# An Antibody Fv at the Surface of a DUF7793 Protein

## The starting interface

The starting design was an antibody Fv of 223 residues, modelled against a DUF7793 domain-containing protein from Flavobacteriales. All structures and outcomes described here were computed, and none was confirmed by experiment.

Starting design: VH: QVQLQESGPGLVKPSETLSLTCTVSGFSVSAYAVHWVRQAPGKGLEWLGVIYFGANTNYNTPFTSRLTISVDTSKNQFSLKLSSVTAADTAVYYCARQELIALGHWGQGTLVTVSS VL: EIVLTQSPDFQSVTPKEKVTITCRASQSIDTKLHWYQQKPDQSPKLLIKHASILESGIPSRFSGSGSGTDFTLTINSLEAEDAATYYCQQSYTQRQTFGQGTKLEIK

Target sequence: MTELENEFIRFWVVDGILYSEFKCEVNIDLDMIQKIIEARHTISNNTNQYWVYDVKKVKAFPKECRDYVDIYGQDFLYGCAAIIDSHIQKFLFNTFLKLKKSKVPFQAFTNKEKAVEWLVEIKEKNDQA

This is the structural model for those sequences.
Amino acid sequence: MTELENEFIRFWVVDGILYSEFKCEVNIDLDMIQKIIEARHTISNNTNQYWVYDVKKVKAFPKECRDYVDIYGQDFLYGCAAIIDSHIQKFLFNTFLKLKKSKVPFQAFTNKEKAVEWLVEIKEKNDQA
Amino acid sequence: QVQLQESGPGLVKPSETLSLTCTVSGFSVSAYAVHWVRQAPGKGLEWLGVIYFGANTNYNTPFTSRLTISVDTSKNQFSLKLSSVTAADTAVYYCARQELIALGHWGQGTLVTVSS
Amino acid sequence: EIVLTQSPDFQSVTPKEKVTITCRASQSIDTKLHWYQQKPDQSPKLLIKHASILESGIPSRFSGSGSGTDFTLTINSLEAEDAATYYCQQSYTQRQTFGQGTKLEIK
Repeated sequence: MTELENEFIRFWVVDGILYSEFKCEVNIDLDMIQKIIEARHTISNNTNQYWVYDVKKVKAFPKECRDYVDIYGQDFLYGCAAIIDSHIQKFLFNTFLKLKKSKVPFQAFTNKEKAVEWLVEIKEKNDQA
Repeated sequence: QVQLQESGPGLVKPSETLSLTCTVSGFSVSAYAVHWVRQAPGKGLEWLGVIYFGANTNYNTPFTSRLTISVDTSKNQFSLKLSSVTAADTAVYYCARQELIALGHWGQGTLVTVSS
Repeated sequence: EIVLTQSPDFQSVTPKEKVTITCRASQSIDTKLHWYQQKPDQSPKLLIKHASILESGIPSRFSGSGSGTDFTLTINSLEAEDAATYYCQQSYTQRQTFGQGTKLEIK
């Protein structure tokens, strides 16, 4: 199984879908988000990915990090499904998904199976184009 | 502090194999893509190829039969081998680290002359 | 293969003038176009990434614009140290390409 991790996050690929989860609860800062994006780019081998991004352990995602992701965090993606937790995730969902200029389909889910189904649908459309 | 440095022979005979190393420091060789770019005297930059995570490679089309890019994690080194060289392969050879989607750190380059 | 065509190939310029260099891609590359400066006997140096984002440590007189197929590097109030060759590069495809270069000299 293709797998890469840094001190904050683990990435792996199964059946053409890129997955990630945080290793512990985190307050994202600029250094951390830079390293996360570099790790994602590295495991992607400069190819576009369908990404299931589990953010349930993220406790804070400040504006400067969101601005960084707006500019640098959207490369090598066909789409991203964020996995959120229902009782604290509305704030994080609104904060994380209110990117000024999302360039790819980007949607939050509380159910991982629904997130994967949504990404597979996008993948099937892209494969037929 | 990120550093890359190319080394190898300055002179290679036609039909032989050009062999270069790129010694790196300040980053993990398994965590970043490294590109090779060359520049013939008085000419522009020519992309040769890249090595990614898991030692996967992609080469510029004219070089697919002659070029091998590799990594040795124990030595913090990337390598380039170009077989069957001609005078057209005379160039300064660079290694460069990919940072996001651009080449942010470059080595100093090493001149290789193919003498006929 | 994506071909990048720069204009002009060469330009002789006066200090403090505004200089514009163009890069045209043979197909749309979104904003995945980067600019490099190379001074004589030196390695290329990244100036601009993602068409318009200035690399840290690069003077603010440099700027980039464009998307799709047409891109511009602008130097406002040129300085003598800006005499160099400038290259555009695309990273839209895995097989990357450089433009042919634009050489700037100071009159």

Binder residues carry the prefix H: for the heavy chain or L: for the light chain, and target residues have no prefix. Numbering is sequential along each chain and follows no antibody scheme.

CDR-H3 lay against the target's helices and adjoining loops. H:L100 made backbone hydrogen bonds to E38 and H41 and rested against H41 and Y72, H:I101 met D75 and F76, and H:Q98 hydrogen-bonded to N46. In CDR-H2, H:Y52 covered N45 and N46, while H:F53 spanned T2, E3, L4, T42 and I43 and bonded to N45 through its backbone. CDR-H1 added a backbone bond from H:A31 to T42 and a contact between H:Y32 and E38.

On the light chain, L:K49 touched Y72, L:I53 lay against I71 and Y72, and L:H50 hydrogen-bonded to D75. L:Q94 bonded to the backbone of N45 and contacted N46.

## The heavy-chain loops around H41 and N46

Step 1 was H:L100Y, replacing the leucine that rested on H41 and Y72 and bonded through its backbone to E38 and H41. With this swap, the binder was predicted to end up binding far worse than the starting design. No reliable pose emerged, perhaps because a tyrosine ring was too large for a place where the backbone approached the target so closely.

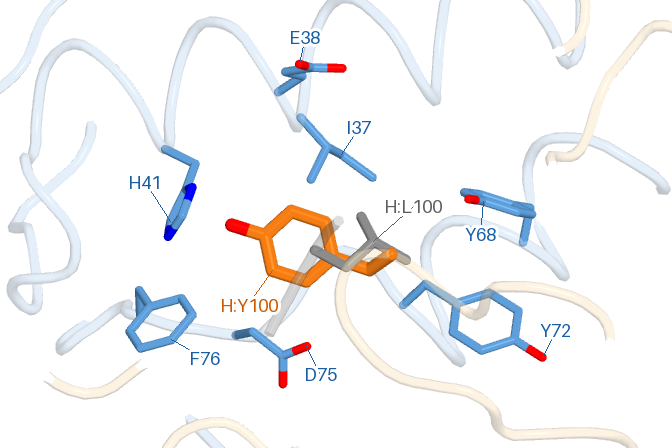
H:L100Y near E38, H41 and Y72, with the old side chain in gray, the new one in orange and target residues in blue. Dashes in these pictures mark polar contacts in a single prediction; some don't hold up in repeat predictions, and the text doesn't count them.

Step 2 combined H:H35T, H:Y52H and L:Q96L. H:H35 had no stable target contact, H:Y52 covered N45 and N46, and L:Q96 grazed N46. Predicted binding under these swaps was severely impaired, and the Fv could not be placed with confidence. Poorer packing on the two asparagines was one possible cause, but the three effects could not be separated.

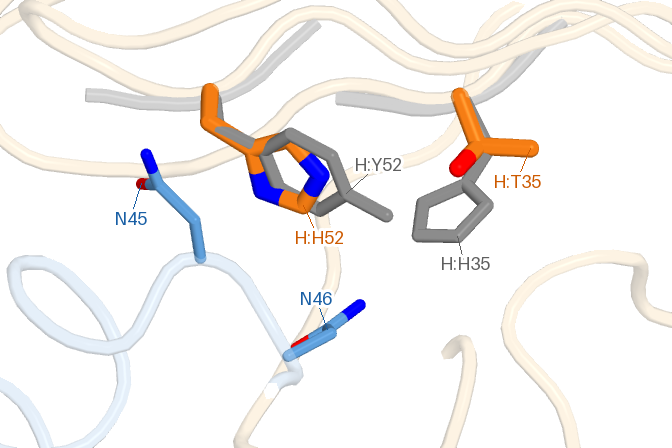
H:Y52H and H:H35T laid onto the earlier design's pose, with target N45 and N46.

Step 3 brought together H:Y52Q, H:Q98Y and H:I101N, altering the cover over N45 and N46, the hydrogen bond to N46, and the contact with D75 and F76, respectively. The computed effect was strongly unfavorable for binding. The complex had no dependable geometry, and with three contacting residues changed at once, none could be singled out.

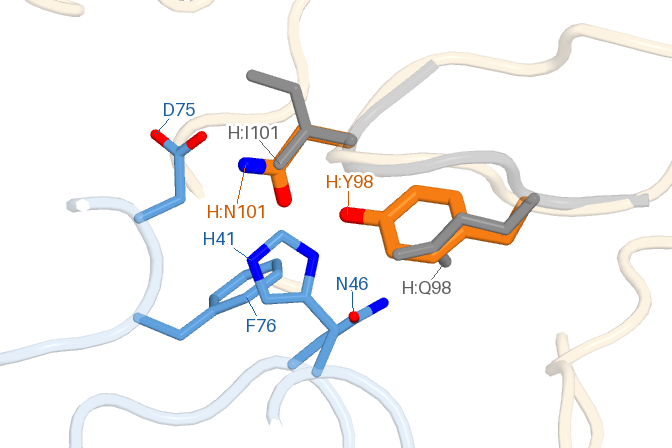
H:I101N and H:Q98Y superimposed on the earlier pose, with target H41, N46, D75 and F76.

Step 4, H:Q98H, changed only the glutamine that bonded to N46. The reading from the prediction was a probable large loss in affinity, with no settled pose. Histidine can also form hydrogen bonds, but its rigid ring may not have placed a donor or acceptor where the flexible glutamine did.

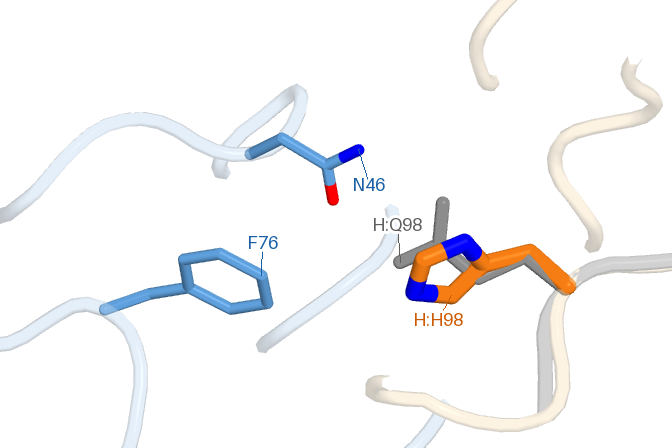
H:Q98H laid onto the earlier pose, with target N46 and F76.

Step 5, H:F53V, replaced the ring that spanned T2, E3, L4, T42 and I43. The model suggested that this swap greatly hindered recognition of the target, and it gave no trustworthy placement. Valine is also hydrophobic, but was probably too small to bridge the target's N-terminal segment and the neighbouring helix.

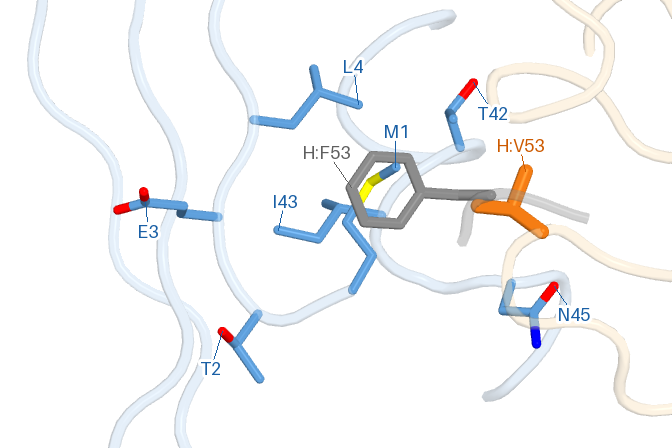
H:F53V with target T2, E3, L4, T42, I43 and N45.

Step 6 joined H:A31M, H:H35Q and H:Q98Y. The alanine's backbone bonded to T42, the histidine had no regular target partner, and the glutamine bonded to N46. As for this combination, the binder was expected to bind far worse, and its position was unresolved. Losing H:Q98 might have sufficed, given step 4, although tyrosine was not tested there alone. The starting design remained the current lead.

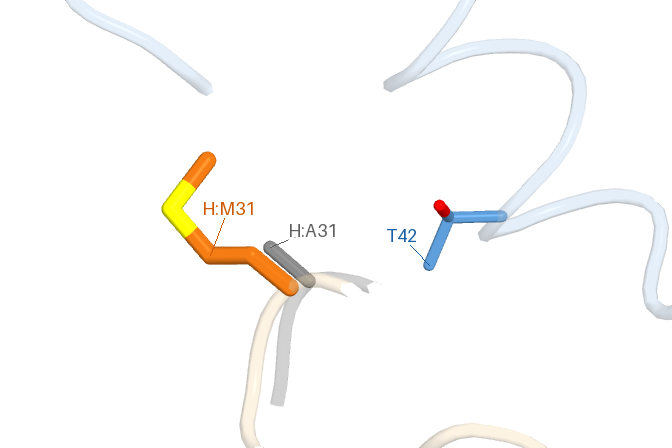
H:A31M superimposed on the earlier pose, with target T42.

## The Y72 patch and CDR-H3

Step 7, L:K49I, replaced a framework lysine that lay against Y72. Modelled binding to the target was improved, and the variant became the current lead. The isoleucine only brushed Y72, so the contacts did not explain the gain. One possibility was that removing a charge lowered the cost of shielding this position from water.

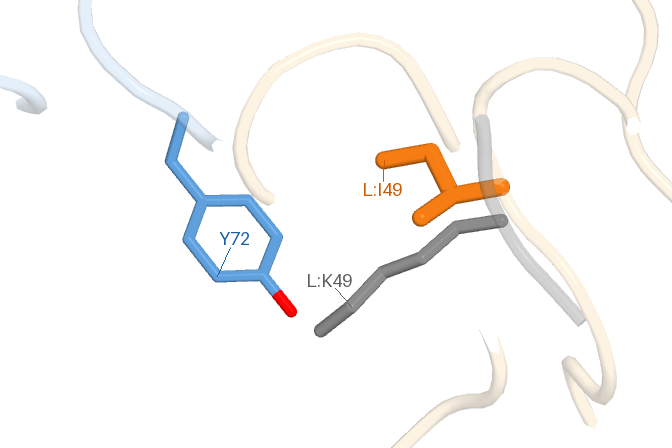
L:K49I beside target Y72.

Step 8 applied H:Y32I, H:Q98W and H:I101Q to that lead. The tyrosine touched E38, the glutamine bonded to N46, and the isoleucine met D75 and F76. The predicted effect on binding was highly unfavorable, with no credible pose. Crowding by tryptophan or lost packing at either other position could have been responsible.

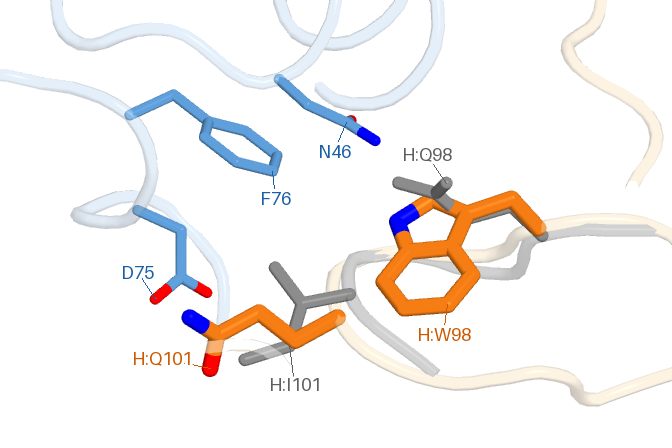
H:I101Q and H:Q98W laid onto the earlier pose, with target N46, D75 and F76.

Step 9 was H:L100P, at the leucine that touched H41 and Y72 and made backbone bonds to E38 and H41. The prediction read as a probable steep loss in affinity. Proline kept both packing contacts and the bond to H41, but lost the bond to E38, plausibly because it has no backbone NH to donate. Elsewhere, H:F53 lost its bond to N45 and L:I53 left Y72. New contacts of L:I49 with Y72 and L:Q94 with T47, and a hydrogen bond from L:E55 to Y72, apparently did not compensate.

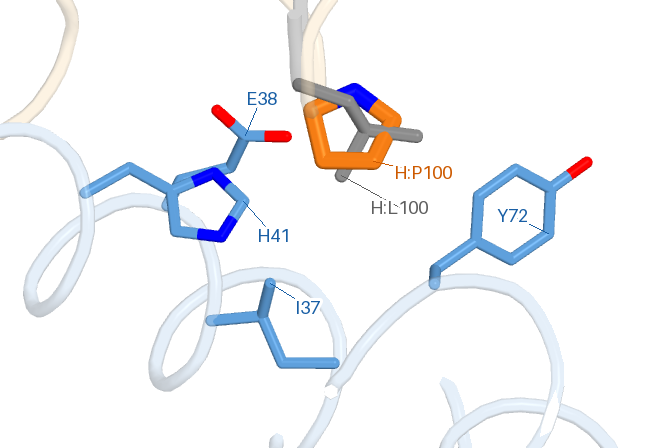
H:L100P with target I37, E38, H41 and Y72.

Step 10, H:I101P, changed the adjacent isoleucine, which lay on D75 and F76. The model indicated that the swap sharply hindered recognition, leaving the pose uncertain. Proline offers less reach and restricts the backbone, so it may have both weakened the packing and distorted the loop.

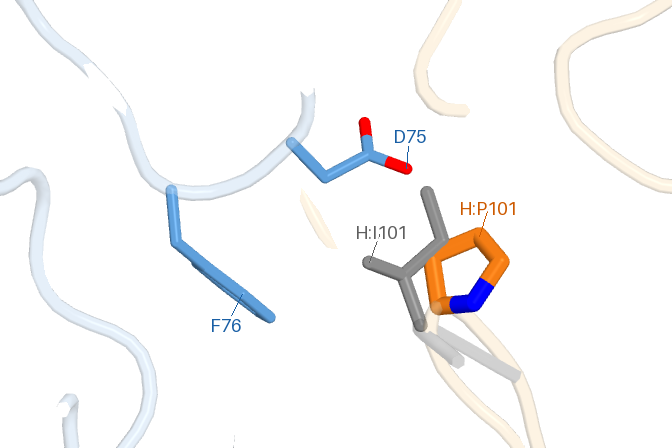
H:I101P superimposed on the earlier pose, with target D75 and F76.

Step 11, H:I101Y, put an aromatic ring in place of the same contact with D75 and F76. Here the binder ended up with far worse predicted binding and no well-defined placement. Together with step 10, this suggested that the site depended on isoleucine's particular shape, for which a larger side chain was no substitute.

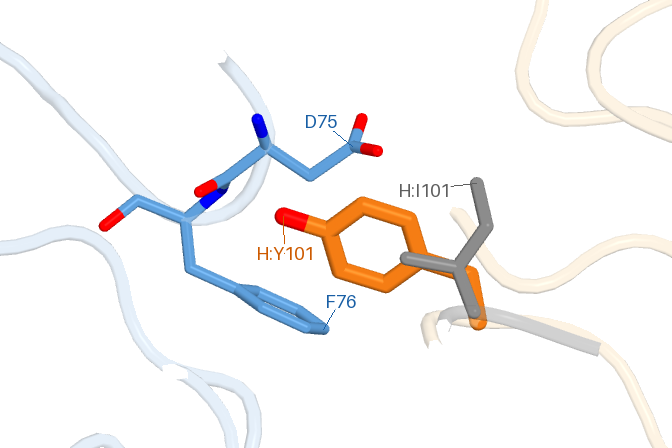
H:I101Y laid onto the earlier pose, with target D75 and F76.

Step 12, H:Q98N, kept the amide that bonded to N46 but shortened its side chain by one methylene group. Computed binding under this swap was heavily impaired, and no reliable complex formed. Since the functional group was unchanged, reach was the likely difficulty.

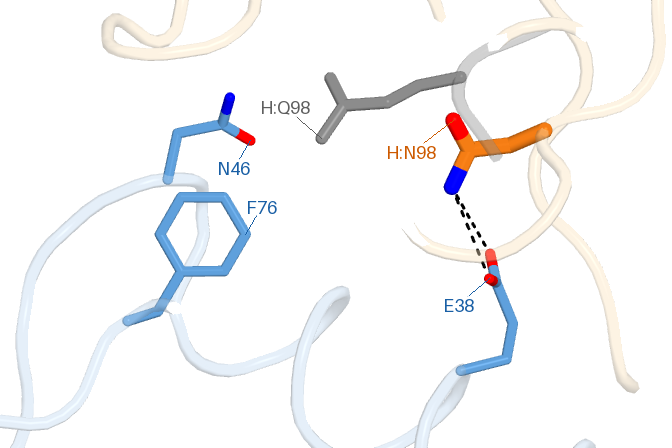
H:Q98N with target E38, N46 and F76.

Step 13, L:I53F, enlarged the CDR-L2 residue lying against I71 and Y72. The predicted effect was about neutral for binding, and the current lead stayed as it was. Phenylalanine kept both contacts, while L:I49 settled more fully against Y72. This patch appeared to accept either hydrophobic shape.

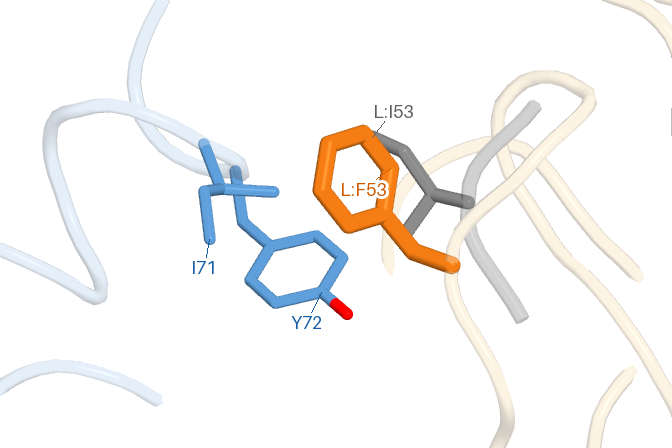
L:I53F beside target I71 and Y72.

## The E38 helix and its flanking strand and loop

Step 14, H:L100S, put a small polar residue in place of the leucine on H41 and Y72. The computed result pointed to a probable large drop in affinity, without a dependable pose. Serine could in principle make the same backbone bonds, so the loss suggested that nonpolar packing mattered here as well.

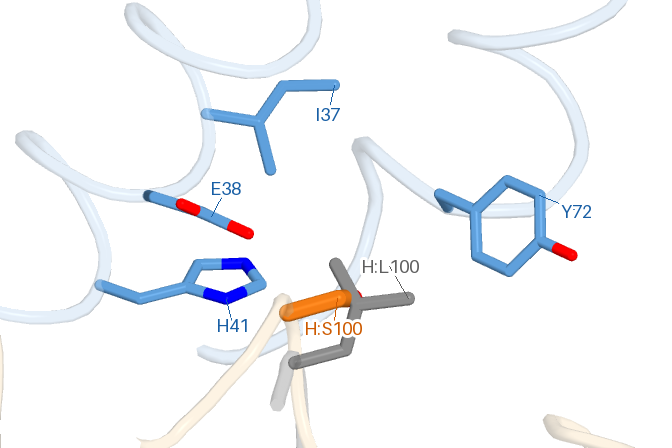
H:L100S with target I37, E38, H41 and Y72.

Step 15, H:L100V, put a shorter, β-branched residue in place of that same leucine on H41 and Y72. The model suggested that this swap greatly enhanced recognition of the target, and it joined L:K49I in the current lead.

Valine kept the backbone bonds to E38 and H41 and the contact with Y72, but no longer packed against H41. H:Y52 gained a contact with T42 and a hydrogen bond to the backbone of N45. The backbone bond of H:F53 moved from N45 to T42, and H:A31 lost its own bond to T42. A compact side chain may have let the heavy chain seat more comfortably. That inference fitted the other variants, since valine avoided tyrosine's bulk, kept the NH that proline lacked, and supplied the nonpolar surface missing from serine.

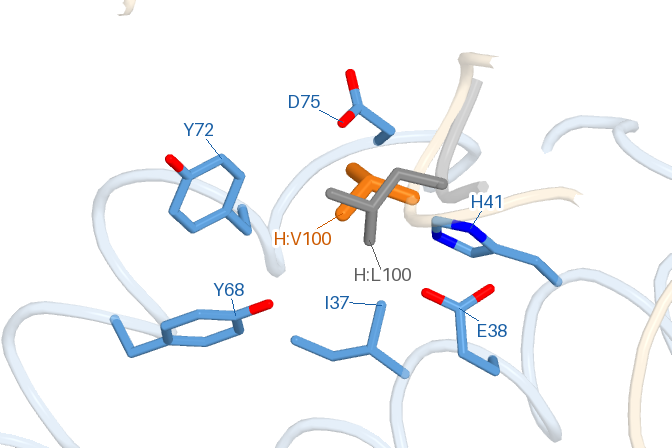
H:L100V with target E38, H41, Y68 and Y72.

Step 16 combined H:A31H, L:I53F and L:Q96W. In the current lead, H:A31 only skimmed L4, E38, A39 and T42, L:I53 lay on I71 and Y72, and L:Q96 grazed N46. With these swaps the binder was predicted to end up binding better, and all three were carried forward.

The histidine rested against L4 and N6 and hydrogen-bonded to the backbone of E5. The phenylalanine retained I71 and Y72, and the tryptophan still made only a glancing contact with N46. Histidine's polar ring seemed well suited to the target strand, where it could both pack and bond, and L:I53F had been about neutral in an earlier lead. Even so, neither H:A31H nor L:Q96W was tested alone, so the gain could be assigned only to the set.

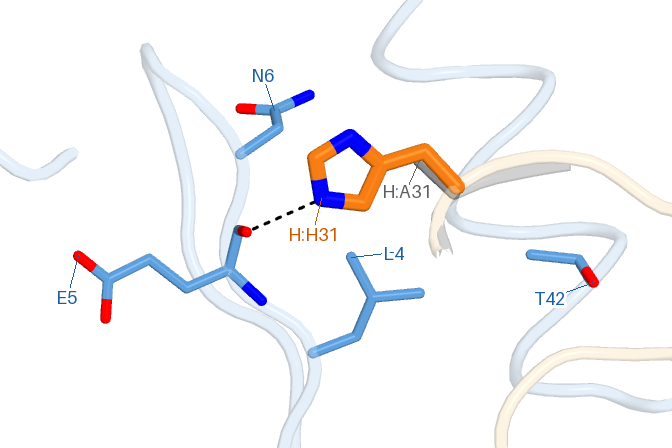
H:A31H with target L4, E5, N6 and T42.

Step 17, H:Q98G, removed the side chain that bonded to N46. Predicted binding under this swap was greatly impaired, and the current lead was retained. No convincing pose was found. Glycine could not supply the side-chain bond and may also have loosened CDR-H3.

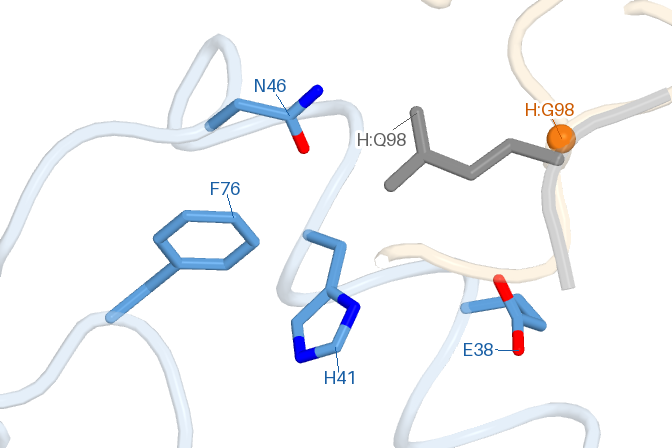
H:Q98G laid onto the earlier pose, with target E38, H41, N46 and F76.

## The interface as a whole

The best design was the one from step 16, carrying H:A31H, H:L100V, L:K49I, L:I53F and L:Q96W. It was predicted to bind far better than the start, and its interface was modelled with confidence. In that complex, H:Y52 also hydrogen-bonded to N46, H:N56 touched N45, L:Q94 bonded to the backbones of both target asparagines, and L:I49 lay against Y72.

Final design: VH: QVQLQESGPGLVKPSETLSLTCTVSGFSVSHYAVHWVRQAPGKGLEWLGVIYFGANTNYNTPFTSRLTISVDTSKNQFSLKLSSVTAADTAVYYCARQEVIALGHWGQGTLVTVSS VL: EIVLTQSPDFQSVTPKEKVTITCRASQSIDTKLHWYQQKPDQSPKLLIIHASFLESGIPSRFSGSGSGTDFTLTINSLEAEDAATYYCQQSYTQRWTFGQGTKLEIK

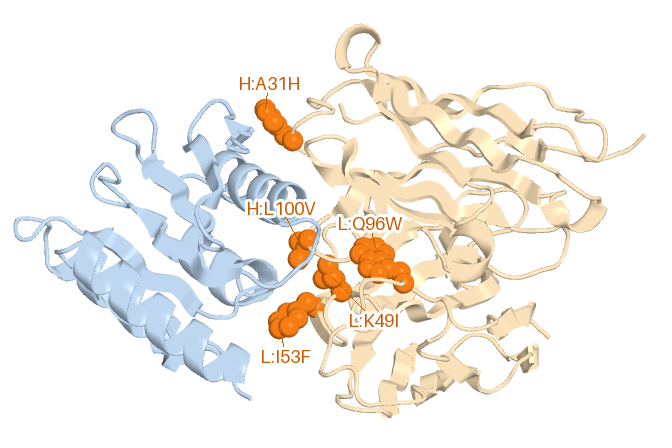
The whole final complex, with the target in pale blue, the binder in pale orange and the side chains that differ from the start as orange spheres.

Against this target, the predictions favored a closely fitted CDR-H3: glutamine at H:98 to reach N46, a compact hydrophobic valine at H:100 with its backbone free to bond to E38 and H41, and isoleucine at H:101 against D75 and F76. They also favored a broad aromatic ring at H:53 across the N-terminal segment and the helix. Tyrosine at H:52 served the N45 and N46 loop, although it was changed only in combinations.

The periphery allowed more freedom. Beside Y72, the predictions preferred isoleucine to lysine at L:49 and accepted isoleucine or phenylalanine at L:53. Histidine at H:31 engaged the target strand as part of a favorable set. The changes they disfavored were shortening or replacing the glutamine at H:98, shrinking H:53 to valine, placing tyrosine or proline at H:100 or H:101, and giving H:100 a small polar side chain.